# Side-chain edits to an antibody Fv directed at a bacterial DUF4254 protein

The target, a bacterial DUF4254 domain-containing protein, has the sequence: MAETVGSLVDKLSIIELKIYHMREQAERPDAEPEFVERCVGRLEVMRMQRDDLAQELSTLLTDIASGRVVPKVYRQFKMYNDPQYRQPAS

The starting antibody Fv has the sequences: VH: QVQLVQSGAEMKKPGSSVKVSCKASGGTFSRSFIDWVRQAPGQGLEWMGGITLINGKAKYAEKFQGRLTITADRATNTAYMELSSLRFEDTAIYYCARYEYNVEYGLRNEYWGQGTLVTVSS VL: DIVMTQSPLSLPVTPGEPASISCRSNQSLNDSIGFSSLNWYLQRPGQSPQVLIYFLSKRYPGVPDRFSGSGSGTDFTLKISRVEAEDVGVYYCMQAYQSPRTFGPGTKVDIK

Predicted starting complex, target first:
Amino acid sequence: MAETVGSLVDKLSIIELKIYHMREQAERPDAEPEFVERCVGRLEVMRMQRDDLAQELSTLLTDIASGRVVPKVYRQFKMYNDPQYRQPAS
Amino acid sequence: QVQLVQSGAEMKKPGSSVKVSCKASGGTFSRSFIDWVRQAPGQGLEWMGGITLINGKAKYAEKFQGRLTITADRATNTAYMELSSLRFEDTAIYYCARYEYNVEYGLRNEYWGQGTLVTVSS
Amino acid sequence: DIVMTQSPLSLPVTPGEPASISCRSNQSLNDSIGFSSLNWYLQRPGQSPQVLIYFLSKRYPGVPDRFSGSGSGTDFTLKISRVEAEDVGVYYCMQAYQSPRTFGPGTKVDIK
């Protein structure tokens, strides 16, 4: 399924929170050196994932702004206000 | 950019103690650790223990527990190891290694001292 | 403790040819996010060890790209794509996954 602007922002928010908490774990004074090392390794991978998501979002926004992509928005459909669709007289 | 300079070679008798220093020139990262690693003549590398600089907590390999003490002095940026009850098999080059992390930017630096030869002989 | 082994223990090489060193651990060094806490060191004659590779495959700054690390789980490889005269010395793998950190026995690389 293609990503939407909303879904990419959600994924970015989640990865940013994961990065934040991993940094907190790495910075605990009682953290063992091997645990800190693993946290640093994880952070490097997570930052790459975050940057990839940010690039996807930037590309999608550019494509929308240029008209190369027309976003589909699945919202509550309000037929009674849309001139194309008229409510039956009932 | 960081240099680790260790104290000079030592000649020791069995049963005595040796204290080796490791002074860092620089080092600004928030998370720093010092390990001590030794190498007997013609042998490989053996991790002895290490110290977490922010809280001064040391850990030791089981075979050195009880006779190895690792300390650090933050004011002089110097770590120490002291090995007591020396035996002939403790003859080795003793290295300090310093690991520094900047978790914000994902930076990991590692520096090694030049080594300190400790010879145990009667 | 995690036991590390290396093969071969002695590796005569010809400059310009590739070289390959194996390292094995007796338990997994994998992290769930896709790297291993395995480092490679070179100790040139008369010198201190220097880190070449950390986190399985990341070259330490200044290390030439002819050095590469690979592997997973319990099996790891250091490759030198084209050996140069300055590459002689003893190569050690080391696990940084848990305390105590442990080194492999070393692989001595010499020019034939």
């Amino acid at each position: 399924m293609a990503e939407t602007v909303g879904s990419l922002v959600d994924k970015l928010s989640i990865i940013e929170l994961k990065i934040y908490h991993m940094r907190e774990q790495a910075e605990r004074p009682d953290a063992e050196p091997e645990f800190v090392e693993r946290c640093v390794g994880r952070l490097e991978v997570m930052r790459m994932q975050r940057d990839d998501l940010a690039q996807e979002l930037s590309t999608l926004l550019t494509d929308i702004a240029s008209g190369r992509v027309v976003p589909k928005v699945y919202r509550q459909f309000k037929m009674y206000n849309d001139p194309q669709y008229r409510q039956p007289a009932s | 950019q960081v240099q680790l300079v260790q104290s000079g070679a030592e000649m020791k008798k069995p049963g005595s103690s040796v204290k080796v220093s490791c002074k860092a020139s620089g080092g600004t990262f928030s998370r720093s650790f010092i390990d001590w690693v030794r190498q007997a003549p013609g042998q490989g590398l053996e991790w002895m223990g290490g110290i977490t600089l922010i809280n001064g907590k040391a850990k030791y390999a089981e075979k050195f527990q009880g006779r190895l003490t690792i300390t650090a002095d933050r004011a002089t940026n110097t770590a120490y190891m002291e090995l007591s009850s020396l035996r002939f098999e403790d003859t080795a080059i003793y290295y300090c290694a310093r690991y520094e992390y900047n978790v914000e930017y994902g930076l990991r630096n590692e520096y090694w001292g030049q080594g300190t030869l400790v010879t145990v002989s009667s | 403790d995690i036991v590390m082994t290396q093969s071969p223990l002695s590796l005569p090489v010809t400059p310009g040819e590739p070289a390959s060193i194996s390292c094995r651990s007796n338990q997994s060094l994998n992290d769930s996010i896709g790297f291993s806490s395995l480092n490679w060191y070179l100790q040139r004659p008369g010198q201190s060890p220097q880190v070449l590779i950390y986190f399985l495959s990341k070259r330490y700054p200044g290390v030439p790209d002819r050095f590469s690390g690979s592997g997973s789980g319990t099996d790891f490889t250091l490759k030198i794509s084209r050996v140069e005269a300055e590459d002689v010395g003893v190569y050690y793998c080391m696990q940084a996954y848990q305390s105590p950190r442990t080194f492999g026995p070393g692989t001595k690389v010499d020019i034939k």

Numbering is sequential along each chain. The site on the target comprises a helical stretch bearing R23, A26 and E27, a loop from R28 to E32, and a second helical stretch from P33 to R47. The latter mixes acidic residues (E34, E37, E44) and basic ones (R38, R42, R47) with small or nonpolar ones (V36, V40, G41).

All structures and changes in binding described here are computational predictions, not experimental observations. Each candidate is made from the best design so far and compared with it.

## Salt bridges along the target's helices

The first candidate, heavy-chain R108Y + light-chain S99N, is far inferior by the score. Heavy-chain R108 packs against target E37 and forms a salt bridge with it, whereas tyrosine finds no stable contact. Light-chain position 99 only grazes target E34 as either residue, and light-chain CDR-L1 loses some packing on target R38, R42 and M46. The missing charge pair is the likeliest cause, although the edits are not separated.

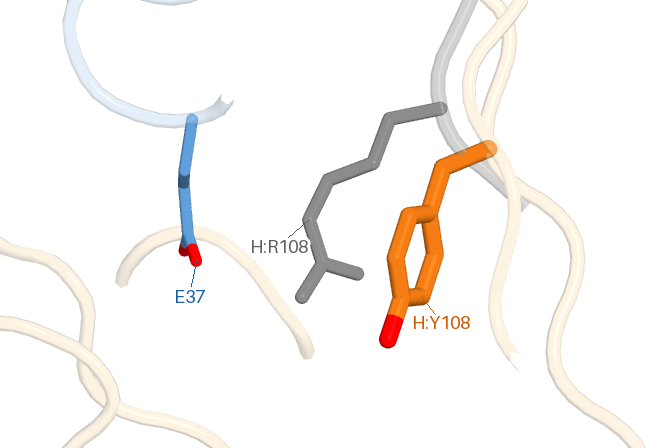
Heavy-chain R108Y near target E37, with the old side chain in gray, the new one in orange and target residues in blue. The close-ups each come from a single predicted structure, whose polar contacts are dashed; the text goes by what most predictions agree on, which may be fewer bonds.

Light-chain K58R + R101T is predicted to diminish binding. Arginine at light-chain position 58 keeps the lysine's packing and salt bridge with target E44. Threonine at 101, short and neutral, gives up the arginine's salt bridges to target E34 and E37 and scarcely reaches E34. Suspicion therefore falls mainly on the loss of a positive charge facing these two carboxylates.

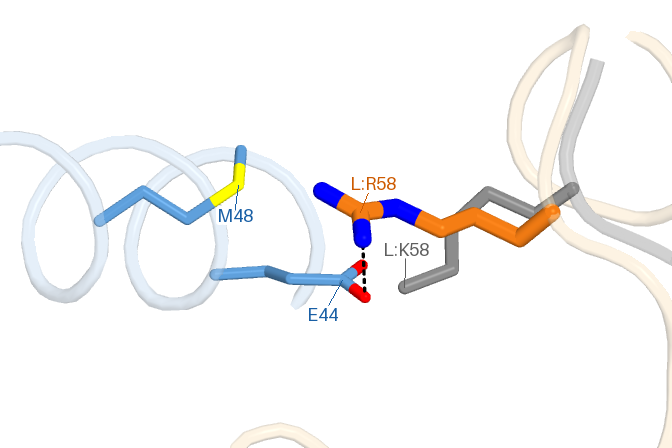
Light-chain K58R beside target E44 and M48.

Heavy-chain E104Y leaves predicted binding about the same, and the starting design is retained. The glutamate's salt bridge with target R23 gives way to tyrosine packing and a backbone hydrogen bond with that residue, while the backbone hydrogen bond to target R47 survives. Heavy-chain I54 loses its packing on target P29. The gains and losses appear to cancel.

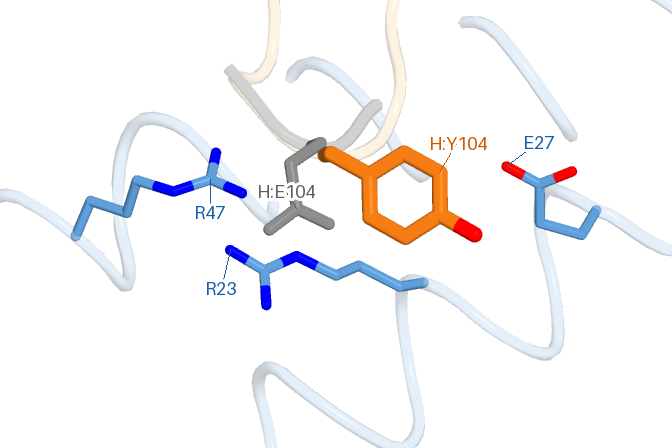
Heavy-chain E104Y with target R23, E27 and R47.

## The heavy-chain loops and neighbouring CDR-L3

With heavy-chain N55K + G106F, the design is inferior by the score. Heavy-chain N55 hydrogen-bonds to the backbone of target P29, where lysine merely packs. Phenylalanine at 106 reaches target I19, R23, L43 and R47, far more than glycine does. However, heavy-chain V103 and E104 lose their backbone hydrogen bonds to target R47, and E104 trades its salt bridge with target R23 for a backbone hydrogen bond. The added packing may not repay these polar losses, to which either edit could contribute.

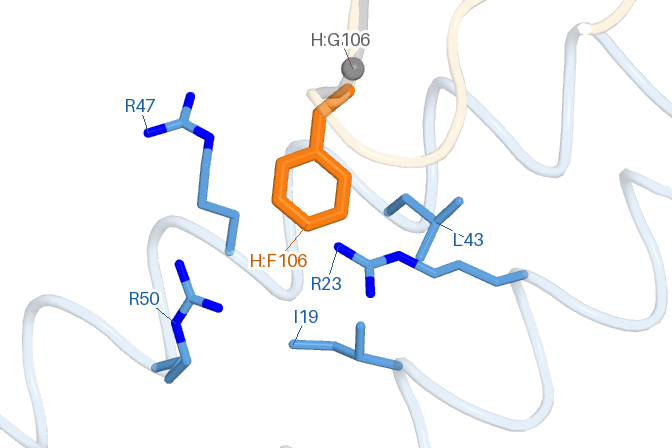
Heavy-chain G106F among target I19, R23, L43, R47 and R50.

Heavy-chain F33V + G106T is essentially unchanged by the score and is not kept. The smaller valine still packs on target P33 but no longer reaches V36, and threonine at 106 only brushes target R47. Within heavy-chain CDR-H3, Y105 takes over from V103 in packing on target A26 and E27. The contacts seem to be redistributed without net benefit.

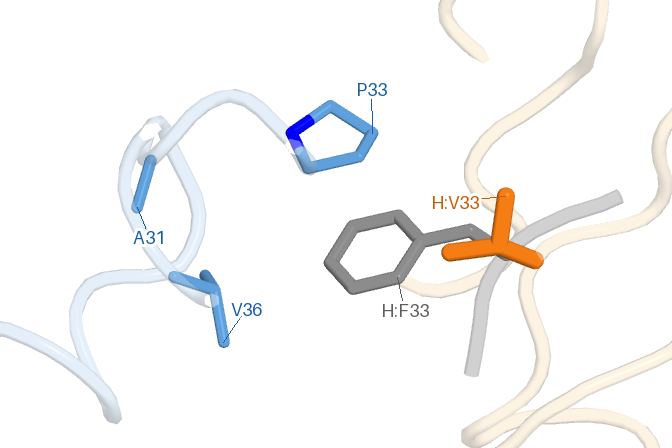
Heavy-chain F33V with target A31, P33 and V36.

The pair light-chain S37I + Y97S is predicted to diminish binding. Isoleucine adds packing on target E37 and R38, where the original serine makes little contact. Serine at 97 keeps the backbone hydrogen bond to target R38 but loses the tyrosine's packing on it, and light-chain D31 and I33 lose packing on target R42 and M46, respectively. Removing the ring may be costly, as may placing a nonpolar group beside charged residues.

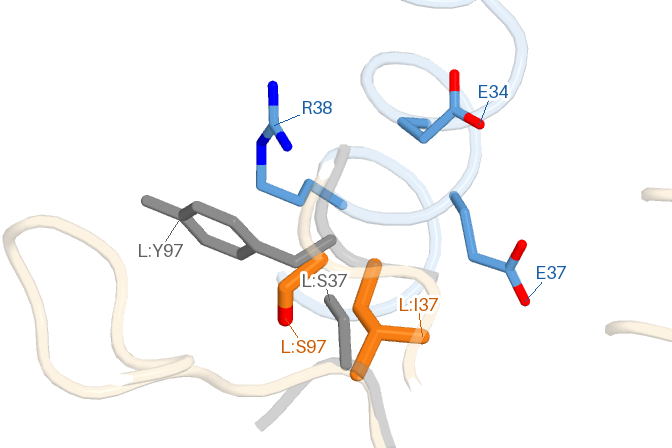
Light-chain S37I and Y97S near target E34, E37 and R38.

Heavy-chain Y101F + G106E is superior by the score and becomes the best design so far, so both edits are carried forward. Phenylalanine preserves the packing on target V36, E37 and V40, giving up the tyrosine's hydrogen bond to E37. Glutamate at 106 hardly touches target R47, but nearby heavy-chain E104 gains a salt bridge to it, and heavy-chain Y99 now packs on target E37. The benefit may come from a more negative loop beside the target's arginines or a more nonpolar ring against its valines; neither edit is tested alone.

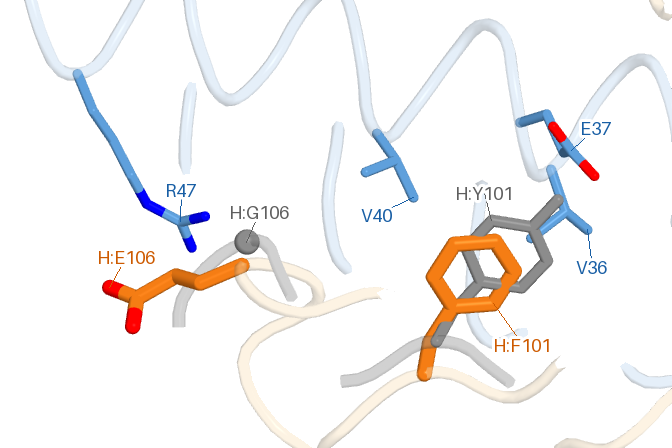
Heavy-chain Y101F and G106E with target V36, E37, V40 and R47.

Light-chain S99P is inferior by the score. Proline packs on target E34, which serine only skims, but heavy-chain E104 loses its salt bridges to both target R23 and R47. Proline restricts the backbone and might shift how the Fv sits, although the local contacts do not explain so distant a loss.

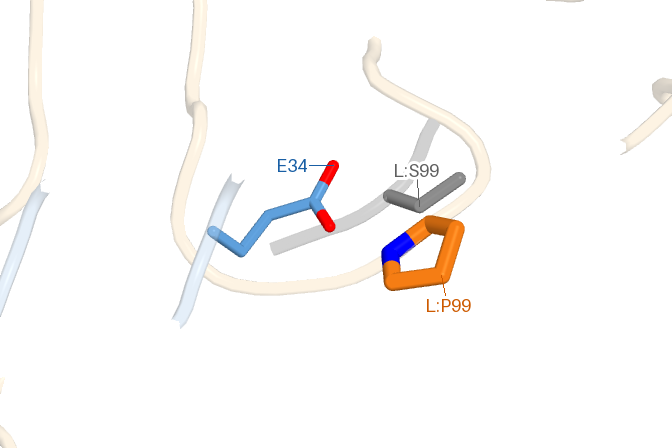
Light-chain S99P next to target E34.

## CDR-L1, CDR-H1 and the target's arginines

Predicted binding is diminished by light-chain F35W. Phenylalanine lies against target R38, G41 and R42, whereas tryptophan packs on V45 instead. Heavy-chain E104 also loses its salt bridge to target R47. Because target G41 has no side chain, the helix backbone is exposed here, and the larger ring may be too bulky to settle against it.

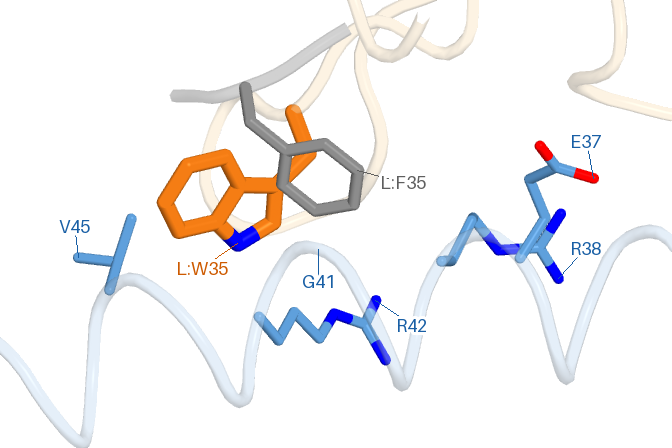
Light-chain F35W with target E37, R38, G41, R42 and V45.

Heavy-chain R31F is inferior by the score. The arginine hydrogen-bonds to the backbone of target A26 and R28, where a helix ends and free carbonyl groups can accept such bonds. Phenylalanine has no side-chain donor and simply packs on target E27, while the bridge from heavy-chain E104 to target R47 disappears. Nonpolar contact seems a poor replacement for these hydrogen bonds.

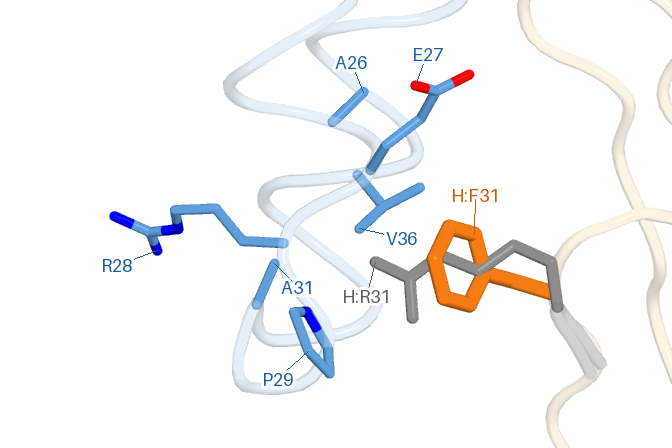
Heavy-chain R31F near target A26, E27, R28, P29, A31 and V36.

Heavy-chain E104R + light-chain R101Y is predicted to diminish binding greatly. The complex cannot be modelled with confidence, so the new contacts are unknown. Before the edits, heavy-chain E104 pairs with target R23 and R47, and light-chain R101 with target E34 and E37. Reversing the first charge would be expected to cause repulsion, and removing the second forfeits attraction, but their shares cannot be assigned.

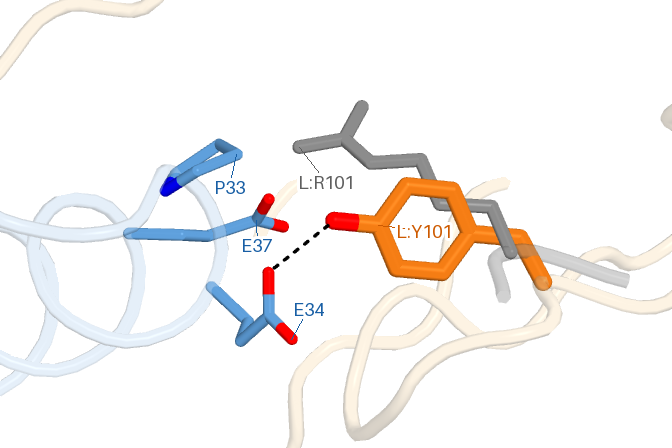
Light-chain R101Y with target P33, E34 and E37.

By the score, heavy-chain R31V is inferior to the best design so far. Valine packs on target V36 but cannot make the arginine's hydrogen bonds to the backbone of target A26 and R28. Salt bridges from heavy-chain K57 to target E32 and from heavy-chain K59 to target E34 also vanish. With a small and a large nonpolar replacement faring poorly, hydrogen-bond donation looks like the relevant property.

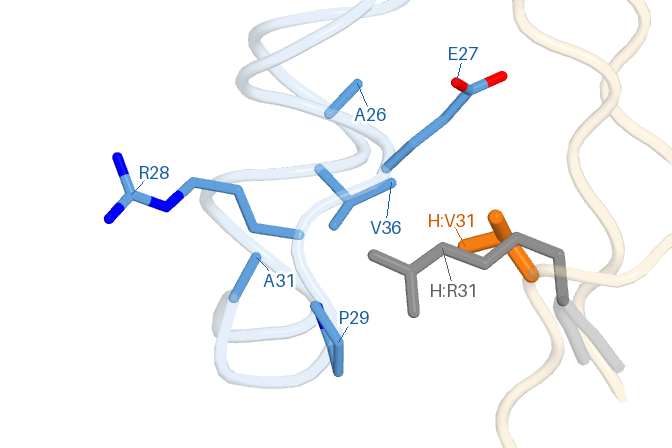
Heavy-chain R31V near target A26, E27, R28, P29, A31 and V36.

Light-chain F35V is predicted to boost binding and is carried forward in the new best design so far. The ring's packing on target R38, G41 and R42 is replaced by a backbone-to-backbone hydrogen bond with G41. Light-chain S37 now hydrogen-bonds to target E37 and, with light-chain A96, packs on it, while heavy-chain Y99 and F101 stop doing so. Taken with the tryptophan result, this suggests that a smaller side chain lets the light chain approach the helix more closely.

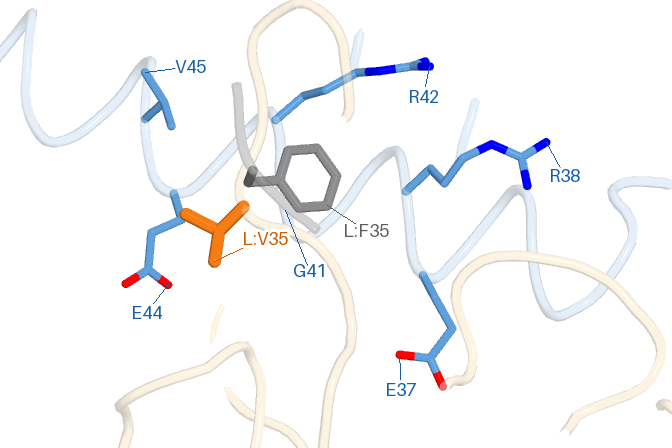
Light-chain F35V with target E37, R38, G41, R42, E44 and V45.

The candidate carrying light-chain D31T is inferior by the score. Aspartate packs on target R42 and forms a salt bridge with it; neutral threonine makes only glancing contact with target R38 and R42. Heavy-chain Y105 also loses its packing on target A26 and E27. A negative charge appears well suited to this basic patch.

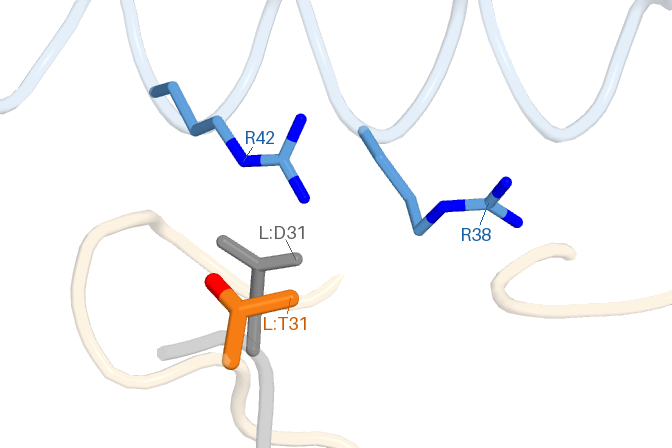
Light-chain D31T beside target R38 and R42.

## Heavy-chain contacts around the target's prolines

Heavy-chain Y99R is predicted to diminish binding sharply. Tyrosine has little contact with target P33 and E37, and arginine gains a salt bridge to E37. Yet heavy-chain R31 loses its hydrogen bond to target A26, heavy-chain K59 its bridge to target E34, and heavy-chain Y105 its backbone hydrogen bond to target R47. Since heavy-chain R108 and light-chain R101 already serve target E37, another arginine may crowd the site and disturb the fit.

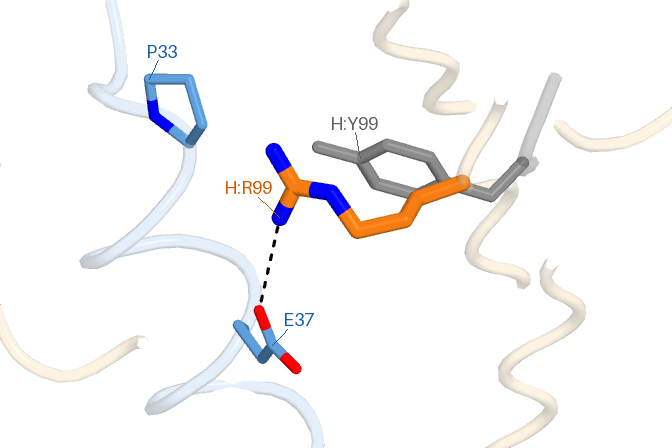
Heavy-chain Y99R with target P33 and E37.

Heavy-chain I54G is far inferior by the score. Isoleucine packs on the ring of target P29, whereas glycine has no lasting contact. Heavy-chain R31 also loses its hydrogen bonds to target A26 and R28, and heavy-chain F33 its packing on target V36. The isoleucine probably helps position its neighbours, and glycine may additionally make CDR-H2 more flexible.

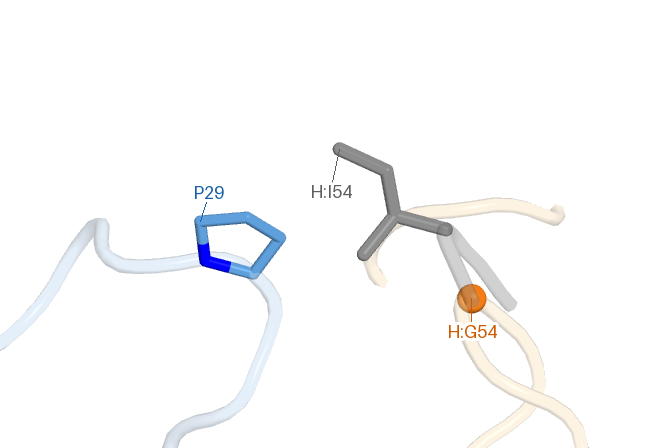
Heavy-chain I54G beside target P29.

## The resulting interface

The best design overall combines heavy-chain Y101F + G106E with light-chain F35V. It is far superior to the start by the score, and its interface is predicted with moderate confidence.

Its sequences are: VH: QVQLVQSGAEMKKPGSSVKVSCKASGGTFSRSFIDWVRQAPGQGLEWMGGITLINGKAKYAEKFQGRLTITADRATNTAYMELSSLRFEDTAIYYCARYEFNVEYELRNEYWGQGTLVTVSS VL: DIVMTQSPLSLPVTPGEPASISCRSNQSLNDSIGVSSLNWYLQRPGQSPQVLIYFLSKRYPGVPDRFSGSGSGTDFTLKISRVEAEDVGVYYCMQAYQSPRTFGPGTKVDIK

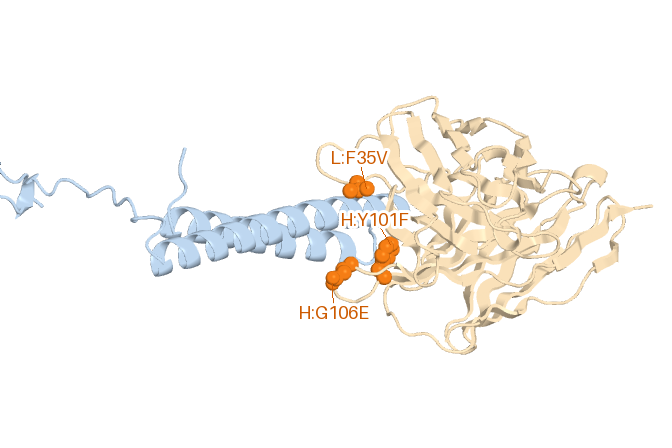
The whole final complex, with the target in pale blue, the binder in pale orange and side chains that differ from the start as orange spheres.

The predictions favor matching the target's charges. Heavy-chain R108 and light-chain R101 supply positive charge to target E37, with R101 also reaching E34, while heavy-chain K59 pairs with target E32 and E34, and light-chain K58 with target E44. Acidic light-chain D31 faces target R42, and heavy-chain E104 faces target R47, although tyrosine is tolerated at 104.

At the target's loop, they favor a hydrogen-bond donor at heavy-chain 31 and a substantial nonpolar side chain at heavy-chain 54. Aromatic heavy-chain F101 and Y105 cover target V36 and V40, with F101 and E106 supported only as a pair. Opposite target G41, a small residue such as valine is preferred at light-chain 35.

The predictions argue against removing the established charge partners, adding an arginine at heavy-chain 99, enlarging light-chain 35, or placing proline at light-chain 99. A new local contact is best avoided when it comes at the cost of hydrogen bonds and salt bridges elsewhere on the site.